Mutations in a nanobody against Galdieria tRNA(adenine(34)) deaminase

Target, tRNA(adenine(34)) deaminase from Galdieria: MSNDRDFQRMRLALTQARRALQLGEVPIGCIIFSEKGEVLARSGNRCNELINSTRHAELEALQVSRLLLGETFHSEIQKAELFVTCEPCIMCAGALLTVGIRRVVFGCRNDRFGGCGSVLELNDGSCGLPEGGKPFDCIGGILEEESIALLRLFYEGPNPNAPRPKKKNRKNKQASLEPSFTTEIS

Starting nanobody, numbered sequentially along the chain: QVKLQQSGGGLVQPGGSLRLSCAASESISGPNLWGWYRQAPGNQRELVATILNNGRAAYADSVKGRFTISRDNAKNTVYLQMNNLEPGDTAVYYCNLWVLLSPDESLDYWGQGTQVTVSS

The predicted pose of the binder on its target:
Amino acid sequence: MSNDRDFQRMRLALTQARRALQLGEVPIGCIIFSEKGEVLARSGNRCNELINSTRHAELEALQVSRLLLGETFHSEIQKAELFVTCEPCIMCAGALLTVGIRRVVFGCRNDRFGGCGSVLELNDGSCGLPEGGKPFDCIGGILEEESIALLRLFYEGPNPNAPRPKKKNRKNKQASLEPSFTTEIS
Amino acid sequence: QVKLQQSGGGLVQPGGSLRLSCAASESISGPNLWGWYRQAPGNQRELVATILNNGRAAYADSVKGRFTISRDNAKNTVYLQMNNLEPGDTAVYYCNLWVLLSPDESLDYWGQGTQVTVSS
């Protein structure tokens, strides 16, 4: 039951990612839910639209939530859950610690910049906490193949046949840390 | 109102091939994304393959190299060619069409589902 809820909520975040894709943004989507399950924010990546490299989906969603909740933001966000299609980067993870989000669920890993386990593990407080910050529960891998597929659509040209040619083994302990690329059919 | 009609599927031996089709009842204008999903009993519906208007495609790792998604814009139809099928590919397969109507509004359409069974 709670696992089914996480999948349903990640599907809603993936809708935001698809909208970002069609609008020319990196296809990352985010939704924040209150303790009672109400949507506090929906957002996608808007870096290109706003010409601002710090306008990731998570930060947009936090801003929307703040405007909606006003003076109750601090108390309500600490009970809220955030769903994002890609692992929060270090900057976003830091912001999430600072506002005290209760729980973060993500799709695929962010091997290059991830702050929730890939590059740093900020979520559990092991790298130190900002003043007033709190660790948050963090779960990845929810619908991660769909998240990865959308990123591949954005970054790869259409050759809709066969997987990509073999990658060089630059990261021999890599496993699933780096996005896999699929060659489209030619 | 768009309706999606699926065809294809069935029972096949391991190593065999099937082709799934999904036709939309009318032309699709504007930004869209076709997809094939599958659901085995007790599992969540998962993405298999997806394709943009311009033919860019992406695949789940479990099917890459074996499955091929394609679309025929003149027939408003998406296809899934499934080769070298394995028992783990047994599932109900659903086509999906996602359409962006405006920056703030989108619609999902789903086909009725087609059973694919791979058994020795």

Every structure here, and every gain, loss or tie in binding, is computed rather than measured.

Design 1. The binder takes phenylalanine in place of Arg56, a CDR2 residue that lies against target Leu153 and Glu156 and hydrogen-bonds to their backbone. Computationally, this binder compares very unfavorably with its parent, the starting nanobody. No reliable pose emerges. A likely reason is that the phenyl ring cannot replace arginine's hydrogen bonds.

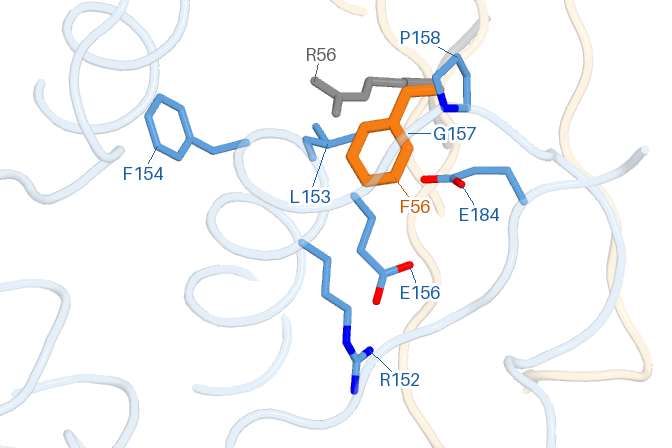
Phenylalanine in place of Arg56, overlaid on the parent's pose near target Leu153 and Glu156, with the old side chain gray, the new one orange and target residues blue. Dashes in these pictures mark polar contacts in a single prediction; the text counts only contacts that most of the models share.

Design 2. Proline goes in place of Arg56, the binder's link to the backbone of target Leu153 and Glu156. Predicted affinity drops sharply, and the binder's placement is uncertain. Proline lacks both the reach and the hydrogen-bond donors of arginine, and may also distort CDR2.

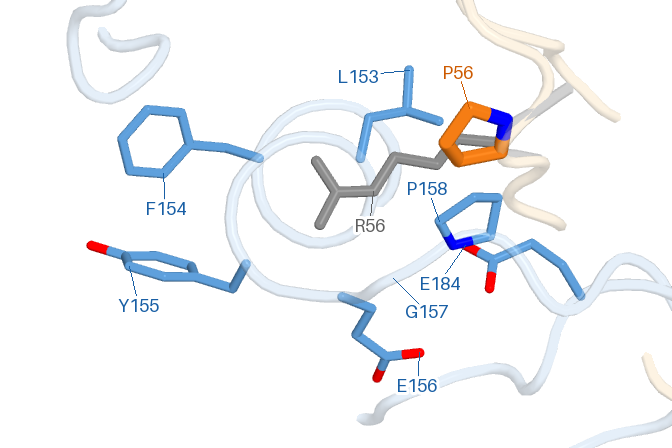
Proline in place of Arg56, overlaid on the parent's pose near target Leu153 and Glu156.

Design 3. Phenylalanine goes in place of Leu33, a CDR1 residue resting against target Arg18. The mutation is predicted to weaken binding greatly. The complex cannot be modelled with confidence, perhaps because a rigid ring does not fit the space that leucine fills.

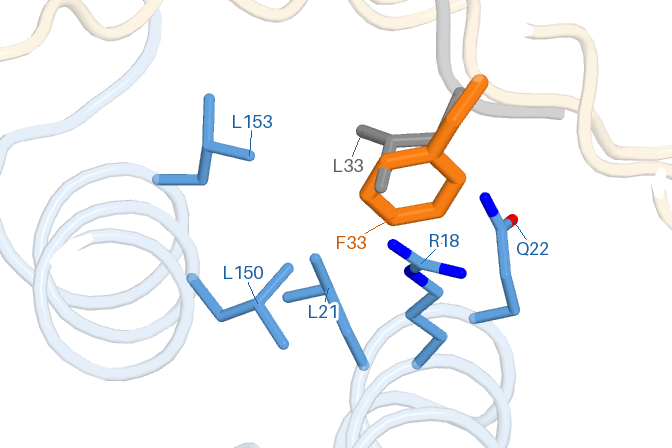
Phenylalanine in place of Leu33, with target Arg18, Leu21 and Gln22.

Design 4. Glutamate goes in place of Asp108, a CDR3 residue with no lasting target contact. In the calculation, this binder compares favorably with the parent. Glu108 just grazes target Arg18, and its extra methylene plausibly brings the negative charge closer to that arginine. This design becomes the parent.

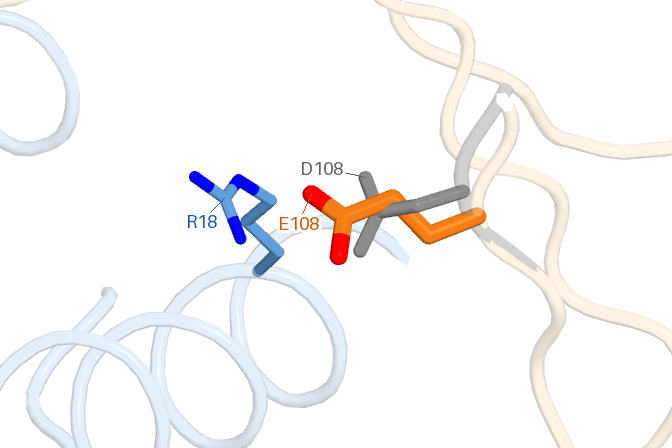
Glutamate in place of Asp108, with target Arg18.

Design 5. Serine goes in place of Leu52, which sits in CDR2 against target Leu153. The variant's computed affinity falls steeply, and no dependable pose is found. A small polar side chain probably leaves the target leucine without a close-fitting hydrophobic partner.

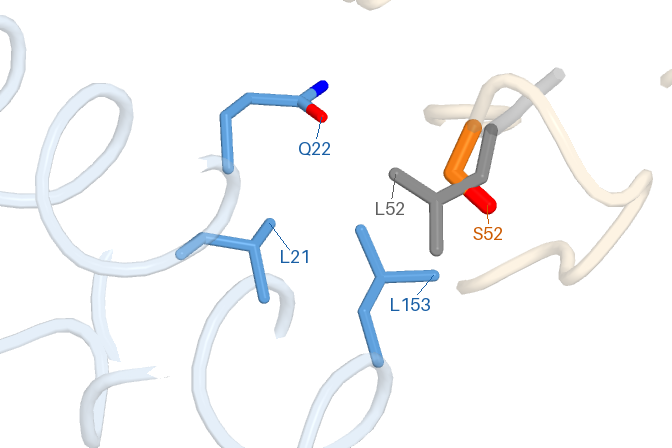
Serine in place of Leu52, overlaid on the parent's pose near target Leu21, Gln22 and Leu153.

Design 6. Glutamate goes in place of Asp104, a CDR3 residue that holds target Arg19 through a salt bridge and a backbone hydrogen bond. The mutation leaves predicted binding about as it is. The backbone bond survives and the salt bridge goes, while elsewhere binder Glu46 is no longer close to the like-charged target Glu145. These changes may offset each other, or the salt bridge may contribute little. The parent keeps Asp104.

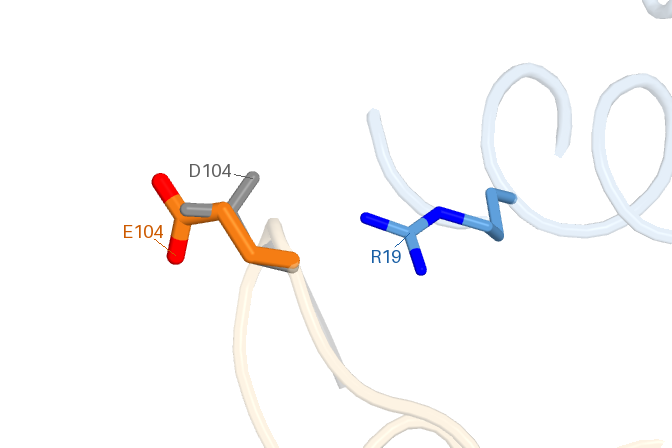
Glutamate in place of Asp104, with target Arg19.

Design 7. Asparagine goes in place of Asp104, removing the charge that pairs with target Arg19. Computationally, this binder is comparable to the parent. Asn104 still hydrogen-bonds to Arg19, which suggests that a polar contact is enough here, with or without a charge. The parent is unchanged.

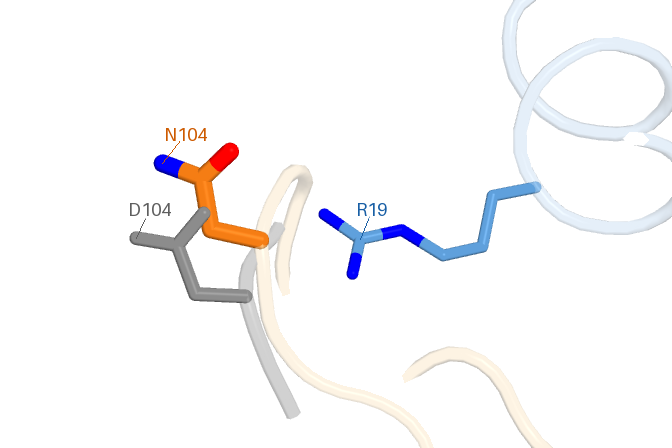
Asparagine in place of Asp104, with target Arg19.

Design 8. Phenylalanine goes in place of Leu52, the CDR2 neighbor of target Leu153. Predicted affinity decreases greatly, and the model settles on no trustworthy pose. Since serine also fares badly here, the position seems to need leucine's size and shape as well as its hydrophobicity.

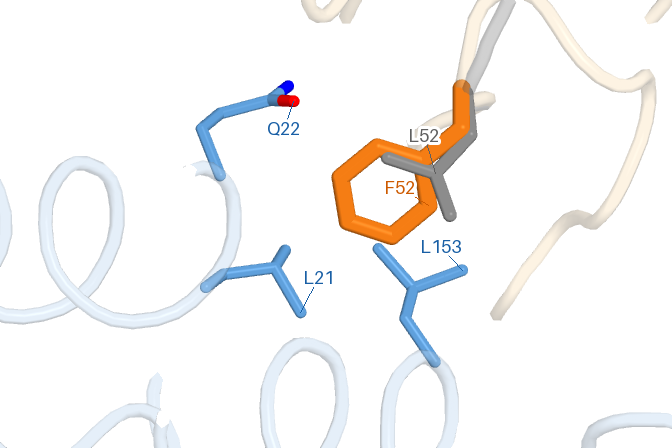
Phenylalanine in place of Leu52, overlaid on the parent's pose near target Leu21, Gln22 and Leu153.

Design 9. Isoleucine goes in place of Leu33, which leans on target Arg18 from CDR1. The mutation is expected to weaken binding. Ile33 keeps the Arg18 contact and also reaches target Gln22, so the contacts alone do not explain the decline. Taken with the phenylalanine result, it suggests a shape-sensitive spot where even branching nearer the backbone has a cost.

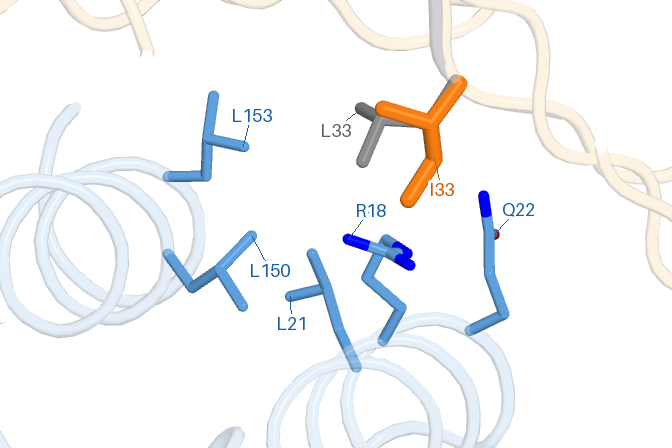
Isoleucine in place of Leu33, with target Arg18, Leu21 and Gln22.

Design 10. Tryptophan goes in place of Asp104, with its salt bridge and backbone hydrogen bond to target Arg19. As modelled, this binder falls far behind the parent. Trp104 only brushes Arg19, and both polar interactions are gone. Glutamate and asparagine each keep a hydrogen bond and are tolerated, so the likely trouble is a bulky ring that prevents that bond.

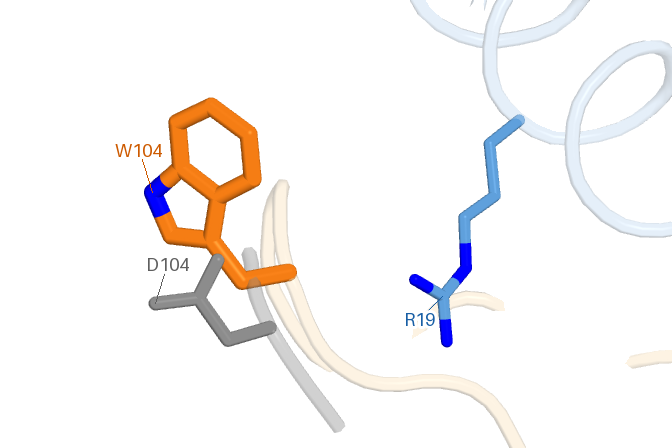
Tryptophan in place of Asp104, with target Arg19.

Design 11. Tryptophan goes in place of Arg56, which in the current parent hydrogen-bonds to the backbone of target Leu153 and lies against Leu153 and Gly157. Computed affinity is far lower, with no well-defined pose. Like the phenylalanine and proline results, this suggests that the exposed backbone where the target helix ends suits a long, flexible hydrogen-bond donor.

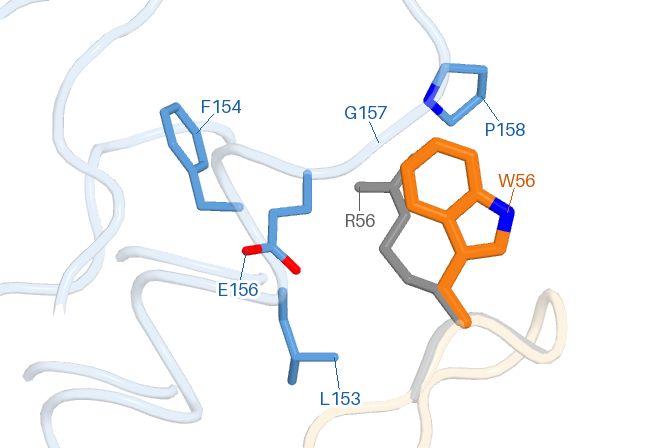
Tryptophan in place of Arg56, overlaid on the parent's pose near target Leu153, Glu156 and Gly157.

Design 12. Aspartate goes in place of Ser106, a CDR3 residue in faint contact with target Thr15 and Arg19. The mutation is predicted to strengthen binding. Asp106 forms a salt bridge with Arg19, and trading a marginal contact for a charge pair probably accounts for the gain. This design, carrying Asp106 and Glu108, becomes the parent.

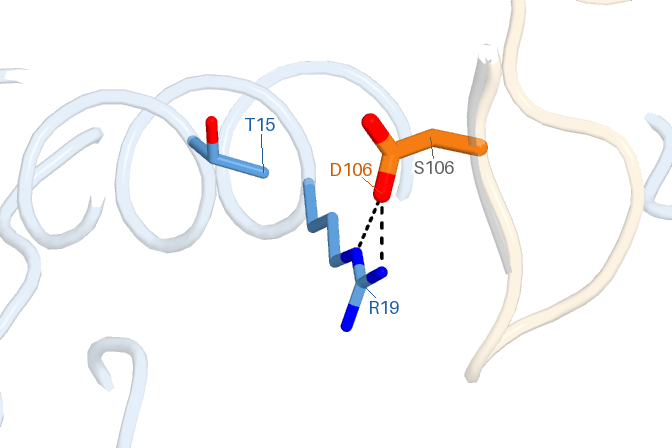
Aspartate in place of Ser106, with the earlier binder overlaid on the new pose beside target Thr15 and Arg19.

Design 13. Phenylalanine goes in place of Leu101, a CDR3 residue that makes no consistent contact with the target. Computationally, this binder compares unfavorably with the parent. Phe101 finds no stable partner either, and the backbone hydrogen bond between binder Arg45 and target Arg11 disappears. The effect may be indirect, through the shape of the loop, but the contacts do not settle it.

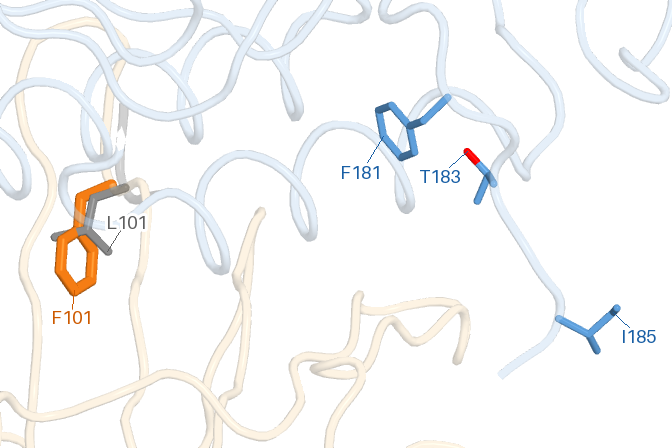
Phenylalanine in place of Leu101, with target Phe181, Thr183 and Ile185.

Design 14. Phenylalanine goes in place of Trp98, which lies in CDR3 against target Arg18, Arg19 and Gln22. Predicted affinity rises greatly. Phe98 touches the same residues, but its surroundings adjust. Binder Asn96 gains a hydrogen bond to Arg18, binder Gln44 gains one to target Arg11, and binder Leu100 meets target Leu23. Meanwhile, binder Tyr37 loses its hydrogen bond to Arg18, and binder Arg45 its backbone bond to Arg11. The smaller ring may let CDR3 sit more snugly on the helix while still covering it. This design becomes the parent.

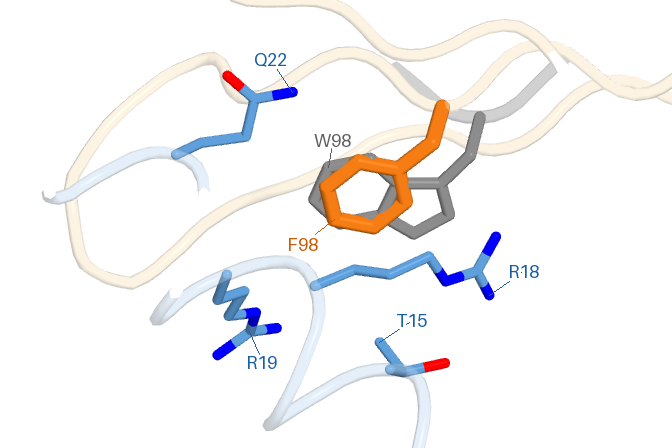
Phenylalanine in place of Trp98, with target Thr15, Arg18, Arg19 and Gln22.

Design 15. Lysine goes in place of Thr50, a CDR2 residue nestled against target Leu153. The mutation severely weakens predicted binding and leaves the pose unresolved. A long, charged side chain is probably hard to bury beside that leucine, where compact threonine fits.

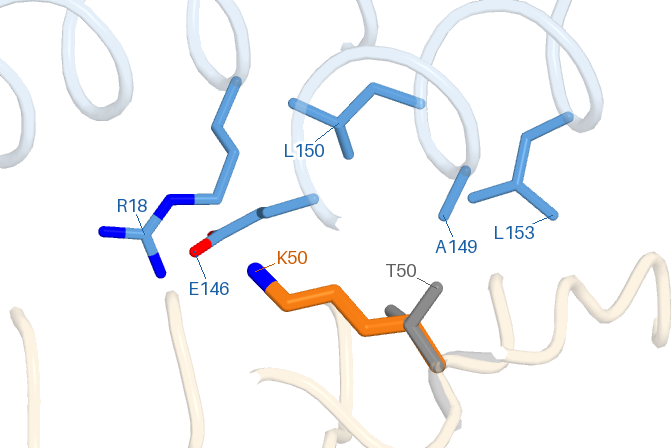
Lysine in place of Thr50, overlaid on the parent's pose near target Arg18, Glu146 and Leu153.

Design 16. Lysine goes in place of Phe98, the ring covering target Arg18, Arg19 and Gln22. In the calculation, this binder does far worse than the parent. Of those partners Lys98 keeps only Arg18, setting like charges side by side, and the pose shifts. Binder Asn32, Leu33 and Gln44 lose their contacts with target Gln22, Arg18 and Asp4, respectively. Binder Leu100, Pro103 and Asp104 pick up target Arg18, Gln16 and Arg42 in turn, apparently without making up the loss. Repulsion and the missing ring probably both contribute.

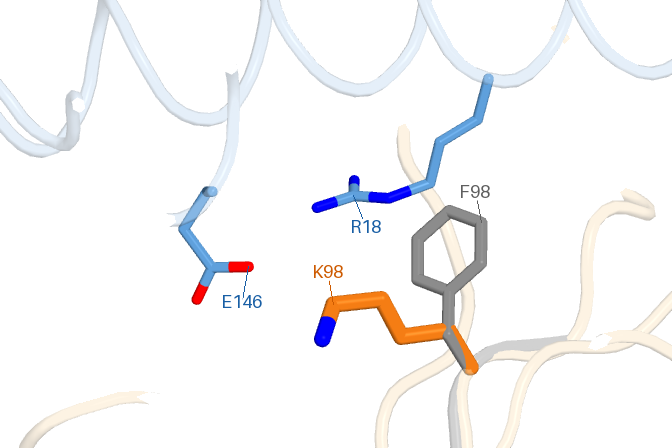
Lysine in place of Phe98, with the earlier binder overlaid on the new pose beside target Arg18 and Glu146.

The best overall is design 14, which carries Phe98, Asp106 and Glu108. It is predicted to bind far better than the starting nanobody, with a confidently modelled interface.

Final sequence: QVKLQQSGGGLVQPGGSLRLSCAASESISGPNLWGWYRQAPGNQRELVATILNNGRAAYADSVKGRFTISRDNAKNTVYLQMNNLEPGDTAVYYCNLFVLLSPDEDLEYWGQGTQVTVSS

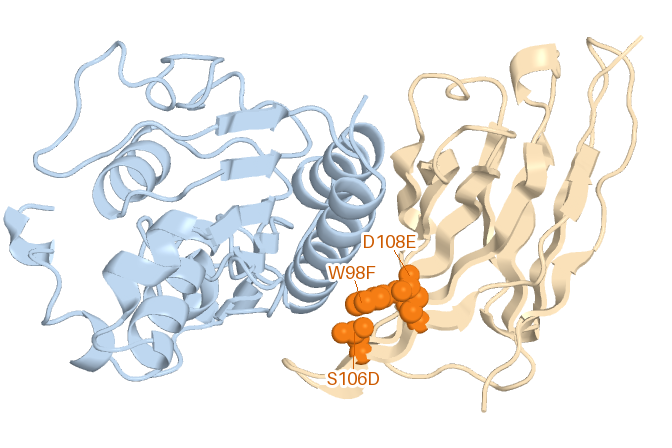
The whole final complex, with the target pale blue, the binder pale orange and the side chains that differ from the start as orange spheres.

The predictions favor a binder that covers two patches on this target. At the helix bearing target Arg18, Arg19 and Gln22, they favor an aromatic ring at binder position 98, with phenylalanine ahead of tryptophan, and leucine at 33. Acidic side chains are preferred nearby: in the final model, binder Asp106 forms a salt bridge with Arg19, and binder Glu108 with Arg18. Position 104 accepts aspartate, glutamate or asparagine, each keeping a hydrogen bond to Arg19.

Around target Leu153, the predictions favor the close fit of binder Thr50 and Leu52, with Arg56 bonding to the target backbone. Binder Tyr37, Gln44 and Asp61 add polar contacts to target Glu146, Asp4 and Arg11, and Arg152, respectively, though no mutation tests their importance.

The predictions disfavor lysine at binder positions 50 and 98, aromatic rings at 33, 52, 56, 101 and 104, proline at 56, serine at 52 and even isoleucine at 33. The modelled gains come from modest changes in CDR3: a trimmer ring on the helix, and negative charges within reach of its arginines.